The target was a Rieske domain-containing protein from Methanosarcina.

Target sequence: MVGKMSSEKVPEKGSNPDFEPPWFYAADENSLKEGKLLHVEPGGRNVLLLKTEGEIHAFTNICPHARCPMDRGRLEEFTLTCLCHGRRFDVRTGECLNDSLQLKRYKWKLEGGKIGVKIE

Starting nanobody (VHH), numbered sequentially along the chain: EVQLVESGGGLVQPGGSLRLSCAASGFTFSDALMHWVRQAPGKGLEWIGRIISTGRTRYAPSLKSLVTISRDNSKNTLYLQMNSLRAEDTATYYCVRVVFRSPWEKKFHWGQGTTVTVSS

The predicted pose of the binder on its target:
Amino acid sequence: MVGKMSSEKVPEKGSNPDFEPPWFYAADENSLKEGKLLHVEPGGRNVLLLKTEGEIHAFTNICPHARCPMDRGRLEEFTLTCLCHGRRFDVRTGECLNDSLQLKRYKWKLEGGKIGVKIE
Amino acid sequence: EVQLVESGGGLVQPGGSLRLSCAASGFTFSDALMHWVRQAPGKGLEWIGRIISTGRTRYAPSLKSLVTISRDNSKNTLYLQMNSLRAEDTATYYCVRVVFRSPWEKKFHWGQGTTVTVSS
Repeated sequence: MVGKMSSEKVPEKGSNPDFEPPWFYAADENSLKEGKLLHVEPGGRNVLLLKTEGEIHAFTNICPHARCPMDRGRLEEFTLTCLCHGRRFDVRTGECLNDSLQLKRYKWKLEGGKIGVKIE
Repeated sequence: EVQLVESGGGLVQPGGSLRLSCAASGFTFSDALMHWVRQAPGKGLEWIGRIISTGRTRYAPSLKSLVTISRDNSKNTLYLQMNSLRAEDTATYYCVRVVFRSPWEKKFHWGQGTTVTVSS
């Protein structure tokens, strides 16, 4: 083994907020605009953040029908349509409007201008 | 510091029109969810409508044909246009910023109000 010790040349990622488990940083508040679908990975989990009608919602980014990425879908007011097979979800409840499926919802909070997501 | 300052109130005859303004400071107005609310003397609060960051509005059904909410993000100003004013529109009018801190926690920032009196 080479006896050369690595110095701390890589700066610590200092732009992230101080969230503590089970809460994880997901995105800055100002990066989430009305109508935007944002795939994030708080705590390594595939999560979709969106803002619609001024309200923030957090869900799995994995469609429960066929596991398609939800962030490629179409958002119309409170209805999120999965691109692959047209499953339509009410973002306020996670209920599928045209099948007996449920979209997993995540708890979120704003702290210091940042969005945290609870991963349990 | 968040500040909301309404103006444009006063005495107006029945059938008249009036435009109220709300000057905003201390937050990113262009991203904000803004509401108009009024309180007639001796009555409770009545929601008039709201406008989201993209300019899309919703109104109380009873007022939908009589009012228009708009925003000018370049001037950090919210507007309420009122037409065909009636004695029952006599009230103090408030602009309100609503911030969702989590699915269960909302914060409200209220203006001081501006008084509209509709009388012959």

All structures and binding effects described here were predicted by computation, not measured in the laboratory.

The first candidate, I52T, was predicted to impair binding severely relative to the starting design. In CDR2 of the binder, I52 had rested against the target's E34 and E53, and with threonine there the nanobody could not be placed reliably. Glutamate has a nonpolar stretch behind its charged tip, which the smaller, more polar threonine probably covered less well. The starting design remained the incumbent.

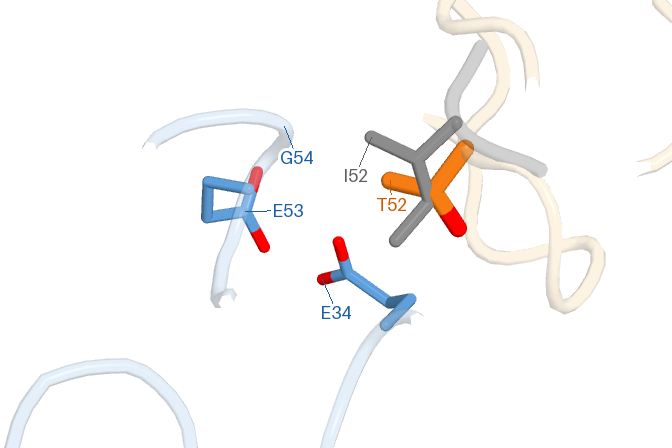
I52T beside target residues E34, E53 and G54, with the old side chain in gray, the new one in orange and the target's residues in blue. These views use one predicted model apiece and draw its polar contacts as dashes; a bond that most other predictions lack is treated as absent in the text.

For R50K+S53T, also in CDR2, the predicted effect was strongly negative. The binder's R50 had formed a salt bridge with target E53, while its S53 only grazed target E34. Although lysine kept the charge and threonine kept the hydroxyl, no dependable binding geometry emerged. The loss could not be assigned to either replacement alone, and neither was retained.

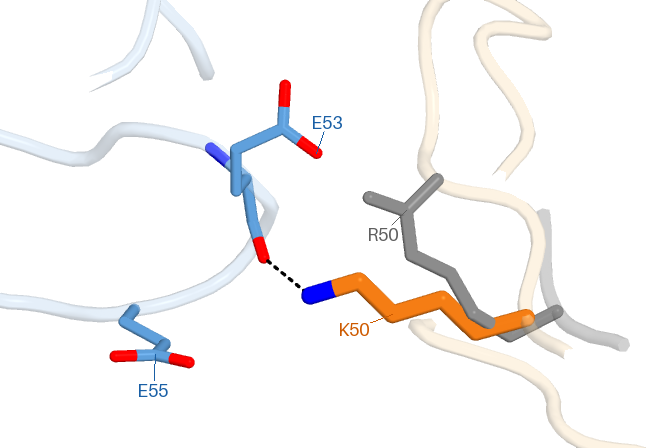
R50K with target residues E53 and E55.

R101W, in CDR3, was predicted to be very harmful. The binder's R101 had lain against target L110 and hydrogen-bonded to its backbone, partly through its own main chain. The candidate's position on the target was uncertain. Tryptophan offers the same main-chain groups as arginine, so its broad, rigid ring may have kept the two backbones from meeting.

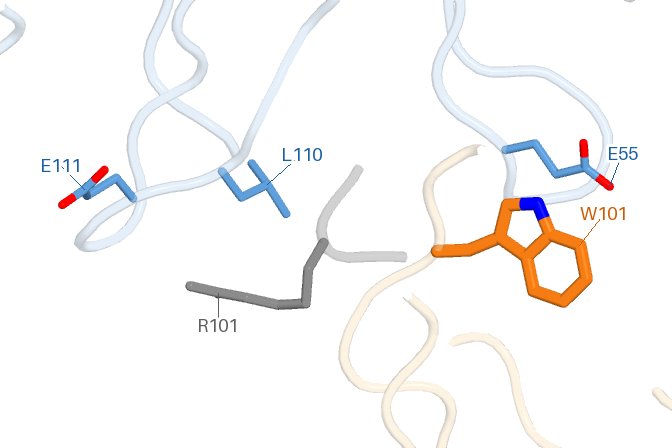
R101W laid onto the incumbent's pose, with target residues E55, L110 and E111.

The CDR1 replacement L33H was predicted to impair binding greatly. The binder's L33 had made only marginal contact with target G54, yet the histidine variant had no well-defined placement. So light a contact did little to explain the result, though a polar ring may have fitted poorly into a space suited to leucine.

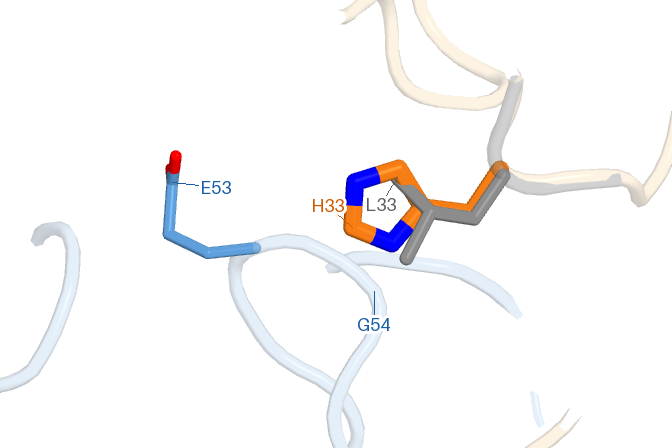
L33H superimposed on the incumbent's pose, near target residues E53 and G54.

F100H+P103L changed CDR3 in two places, and its predicted effect was negative. In the incumbent, binder F100 had leaned on target E55 and binder P103 on target W108, both strand residues. The candidate gave no trustworthy arrangement from which to read new contacts. A more polar ring at 100, the exchange of proline for leucine at 103, or both could have been responsible.

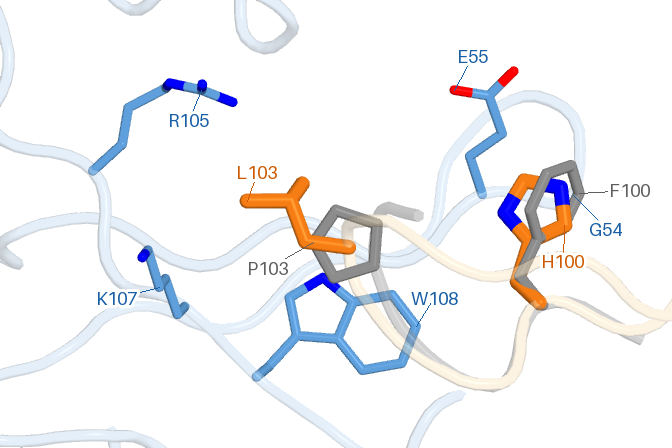
F100H+P103L with target residues G54, E55, R105, K107 and W108.

P103F was predicted to improve binding. Where proline had touched only W108, phenylalanine lay along the target's R105, Y106, K107 and W108, and its main chain hydrogen-bonded to that of W108. Proline lacks an amide hydrogen and restricts backbone shape, so the gain may have come from freeing the main chain to pair with the target strand, as well as from the ring's wider reach. Elsewhere, binder W104 gained contact with target W23, and binder R58 lost its salt bridge to target E53. This candidate became the incumbent.

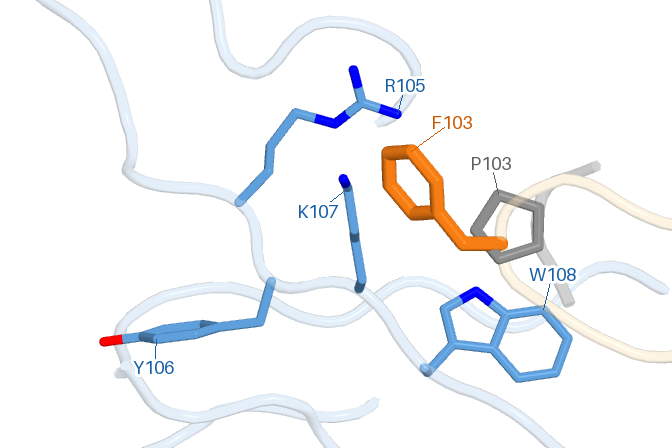
P103F alongside target residues R105, Y106, K107 and W108.

Against this new incumbent, the CDR3 pair R101H+S102N was predicted to be harmful. Histidine preserved the main-chain hydrogen bond with target L110 but no longer nestled against that residue, while asparagine touched target K109 as serine had. The lost L110 contact was the visible difference, but the larger side chain at 102 could equally have mattered, and the pair did not separate the two.

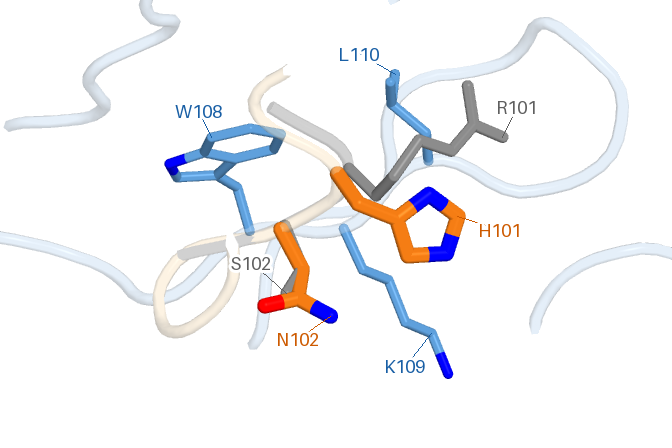
R101H+S102N with target residues W108, K109 and L110.

F103L had a strongly negative predicted effect. It removed the binder ring that had stretched from target R105 to W108, and the complex could no longer be modelled with confidence. Hydrophobicity alone was apparently not enough at this position. Leucine's branched shape may have sat badly against the target strand, and the incumbent kept its phenylalanine.

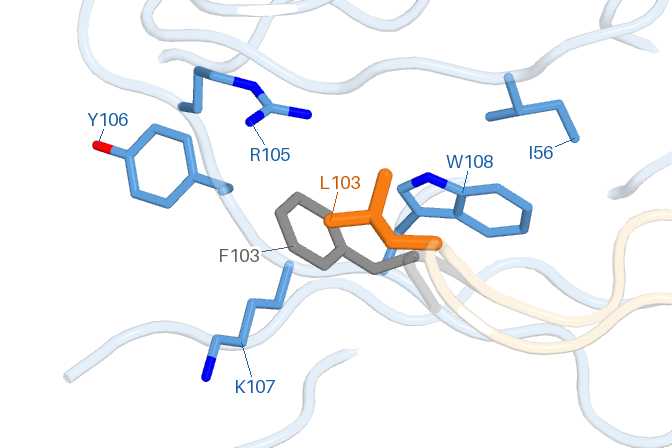
F103L among target residues I56, R105, Y106, K107 and W108.

S102Y was predicted to impair binding sharply. The binder's S102 had sat against target K109, between the residues whose main chains bonded to target L110 and W108. No reliable pose was found with tyrosine, which suggested little room for a large ring where the chains ran so close together.

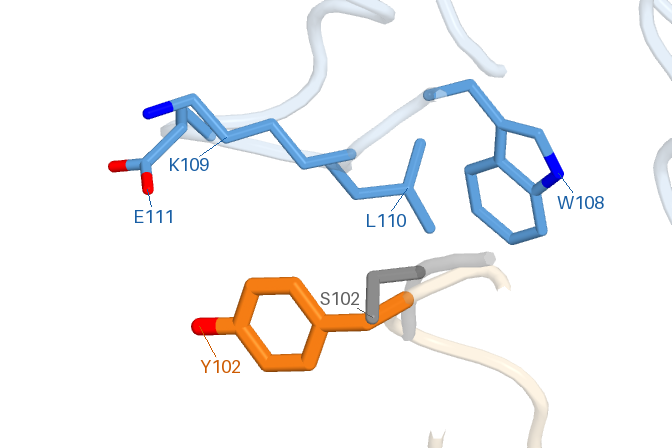
S102Y with target residues W108, K109, L110 and E111.

Back in CDR1, L33R was predicted to be highly harmful. The incumbent's L33 just brushed target E53. Arginine could in principle pair with that glutamate, but the candidate had no settled position on the target. Together with L33H, this pointed to a preference for a nonpolar side chain here, perhaps to support the neighbouring binder loops.

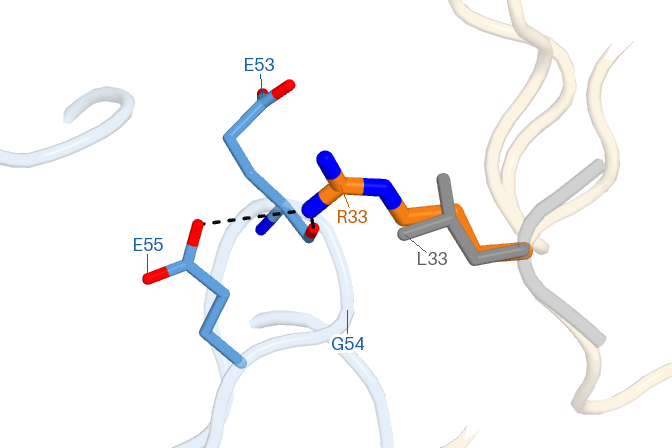
L33R near target residues E53, G54 and E55.

R101I was predicted to be harmless, leaving binding about the same. Isoleucine maintained the main-chain hydrogen bond with target L110 and gave up arginine's additional contact with it. The backbone interaction therefore seemed to matter more than the charge or reach of the side chain. Histidine had shown the same contact pattern, which cast some suspicion on S102N in the earlier pair, without proving it responsible. The incumbent kept R101.

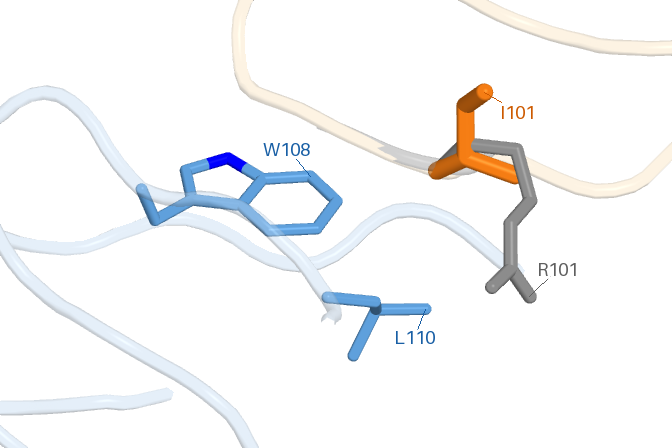
R101I beside target residues W108 and L110.

The predicted effect of S102K was strongly negative. Serine's contact with target K109 gave way to a complex too uncertain to interpret. A long, positively charged side chain next to a target lysine could suffer both crowding and repulsion, although only crowding would also account for the tyrosine result.

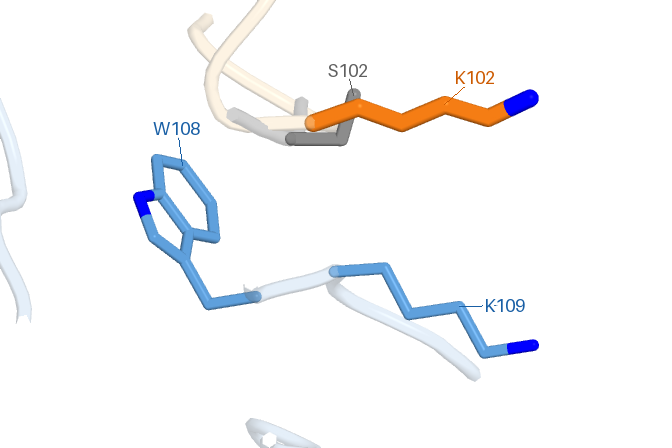
S102K with target residues W108 and K109.

S102G, at the same CDR3 position, was predicted to impair binding severely. Glycine left no side chain to meet target K109, and the binder's placement was again unreliable. Crowding could not explain this loss. Serine may have offered a balance, being small enough to fit while providing some contact and a less flexible backbone than glycine.

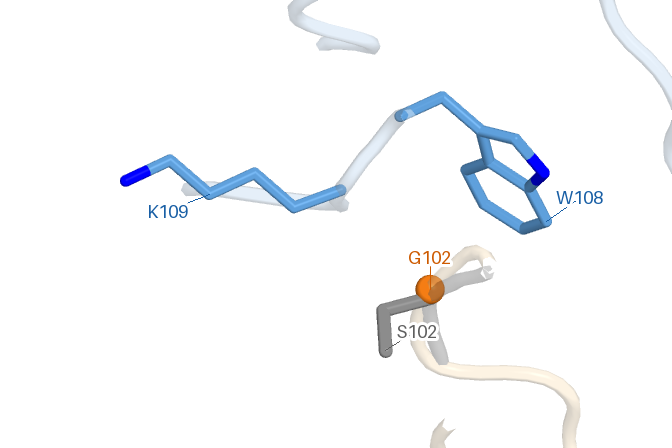
S102G with target residues W108 and K109.

In CDR2, R50Y+S53R was predicted to be very harmful. It exchanged the arginine that paired with target E53 for an aromatic ring, and put a long cation where serine had skimmed target E34. No convincing bound arrangement resulted. Either side chain might have been too bulky for its place. As with R50K+S53T, the two positions changed together and their effects could not be told apart.

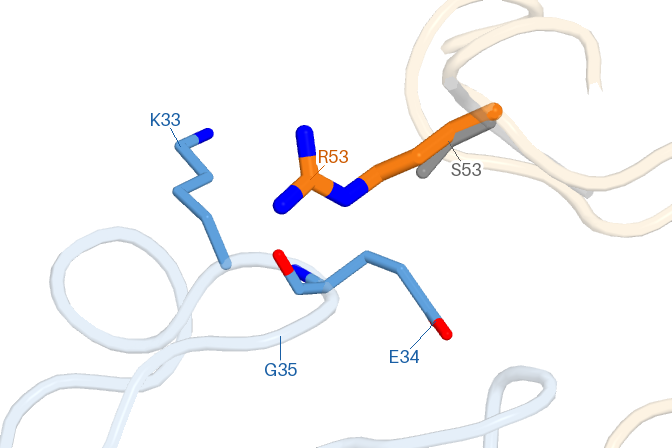
S53R laid onto the incumbent's pose, with target residues K33, E34 and G35.

For F100T, in CDR3, the predicted effect was large and negative. The binder's F100 had covered target G54 and E55, where glycine's lack of a side chain can let a flat ring approach the backbone closely. With threonine the binding mode was unresolved, plausibly because a short polar side chain could not span that surface.

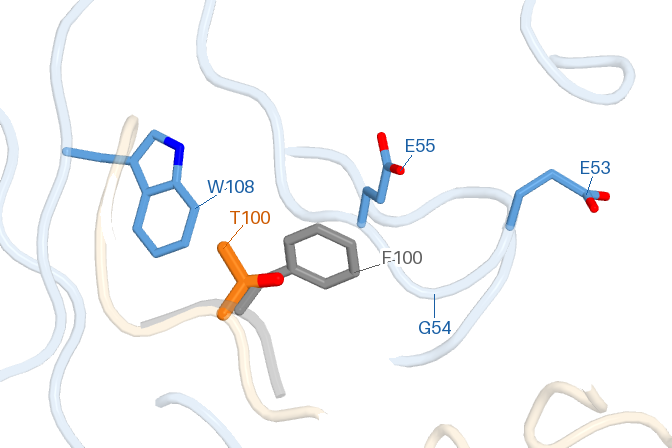
F100T among target residues E53, G54, E55 and W108.

F100A was predicted to impair binding greatly. Here the new contacts could be read: alanine touched target W108 but did not reach G54 or E55, and binder R58 regained its salt bridge with target E53. These gains did not make up for the change. Along with the threonine and histidine candidates, this suggested that position 100 needed a large nonpolar surface.

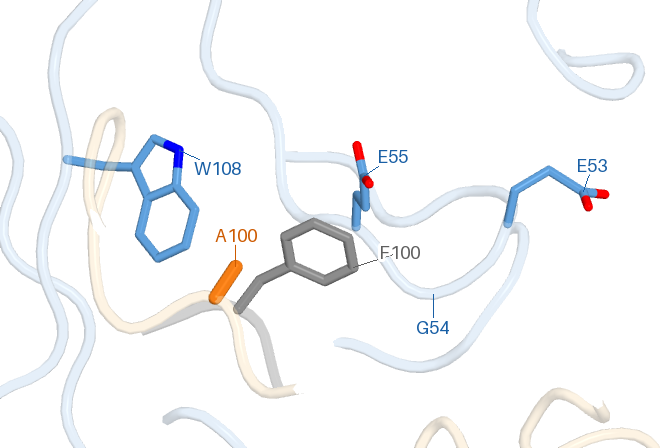
F100A among target residues E53, G54, E55 and W108.

R56K+F103S, spanning CDR2 and CDR3, was predicted to be helpful. The binder's R56 had formed a salt bridge with target E53, whereas lysine made no lasting contact with the target. Serine at 103 gave up the ring's contacts with target R105, Y106 and K107, and binder W104 also lost touch with K107. However, serine stayed against target W108, kept the main-chain hydrogen bond and added a hydrogen bond to that residue's backbone.

A small hydroxyl-bearing side chain can suit an exposed strand edge, and this bonding may have outweighed the lost surface. Leucine, with neither a flat ring nor a hydroxyl, would have offered neither advantage. Since R56K and F103S were not tried separately, the credit belonged to the pair, and both passed into the new incumbent.

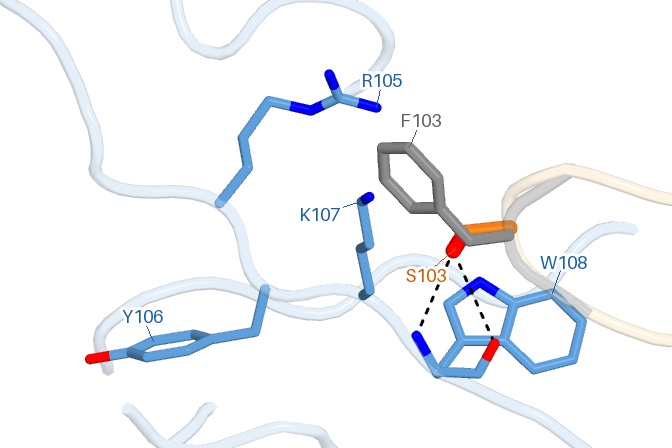
F103S alongside target residues R105, Y106, K107 and W108.

R50L, in CDR2, was predicted to improve binding. Leucine rested against target E53 in place of arginine's salt bridge. Binder L33 also settled against E53, and binder R58 formed a salt bridge with it while losing the one to target E77. The salt bridge between binder D31 and target K33 disappeared as well. Target E53 may have been better served by leucines along its nonpolar stretch and R58 at its charged tip, a fit that lysine or tyrosine at 50 might not provide. Losing R50 was thus unlikely to be the whole reason the earlier CDR2 pairs fared badly. R50L was carried forward.

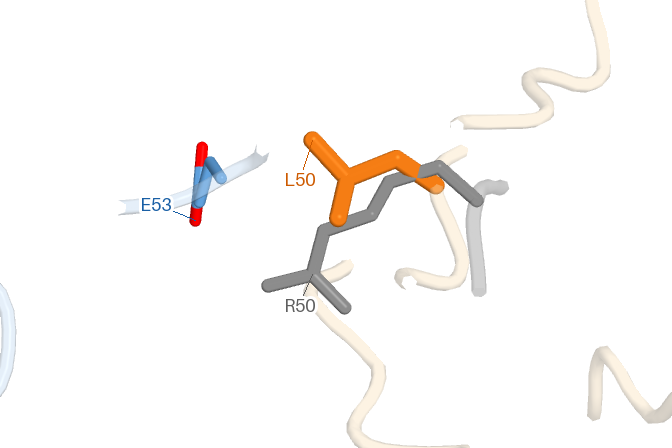
R50L beside target residue E53.

The best design overall was this last incumbent, which differed from the start by R50L+R56K+P103S. It was predicted to bind far better than the starting nanobody, and its interface was modelled with confidence.

Final sequence: EVQLVESGGGLVQPGGSLRLSCAASGFTFSDALMHWVRQAPGKGLEWIGLIISTGKTRYAPSLKSLVTISRDNSKNTLYLQMNSLRAEDTATYYCVRVVFRSSWEKKFHWGQGTTVTVSS

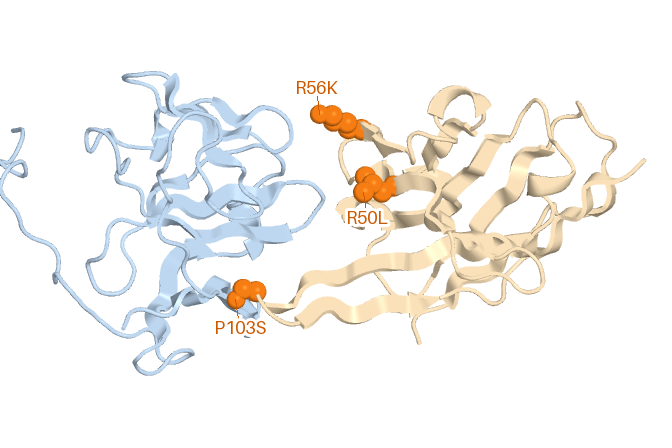
The whole final complex, with the target in pale blue, the binder in pale orange and the side chains changed by R50L+R56K+P103S as orange spheres.

Taken together, the predictions favored a binder that engaged two neighbouring parts of the target. At the acidic loop residues E34 and E53, they favored aliphatic side chains with a well-placed positive charge. Binder L33, L50 and I52 surrounded target E53, binder R58 supplied its salt bridge, and binder I52 and T54 met target E34. More salt bridges were not necessarily better, since those of binder D31, R50 and R56 were all lost in candidates predicted to improve binding.

Along the target strand from W108 to L110, the predictions favored a CDR3 that paired backbone to backbone through positions 101 and 103. Arginine and isoleucine served about equally at 101, and serine was preferred at 102, against target K109. At 103, phenylalanine did better than proline, and serine, tested only alongside R56K, did better still. Aromatic binder residues flanked this stretch, with F100 on target G54, E55 and W108, and W104, which was never varied, on target W23 and K109.

The binder replacements that the predictions argued against were histidine or arginine at 33, threonine at 52, small side chains at 100, tryptophan at 101, glycine or large side chains at 102, and leucine at 103. Changes to binder S53 also warranted caution, although they were seen only in pairs. Overall, the predictions favored close nonpolar contact around the target's glutamates and small serines where CDR3 ran against the target's strand.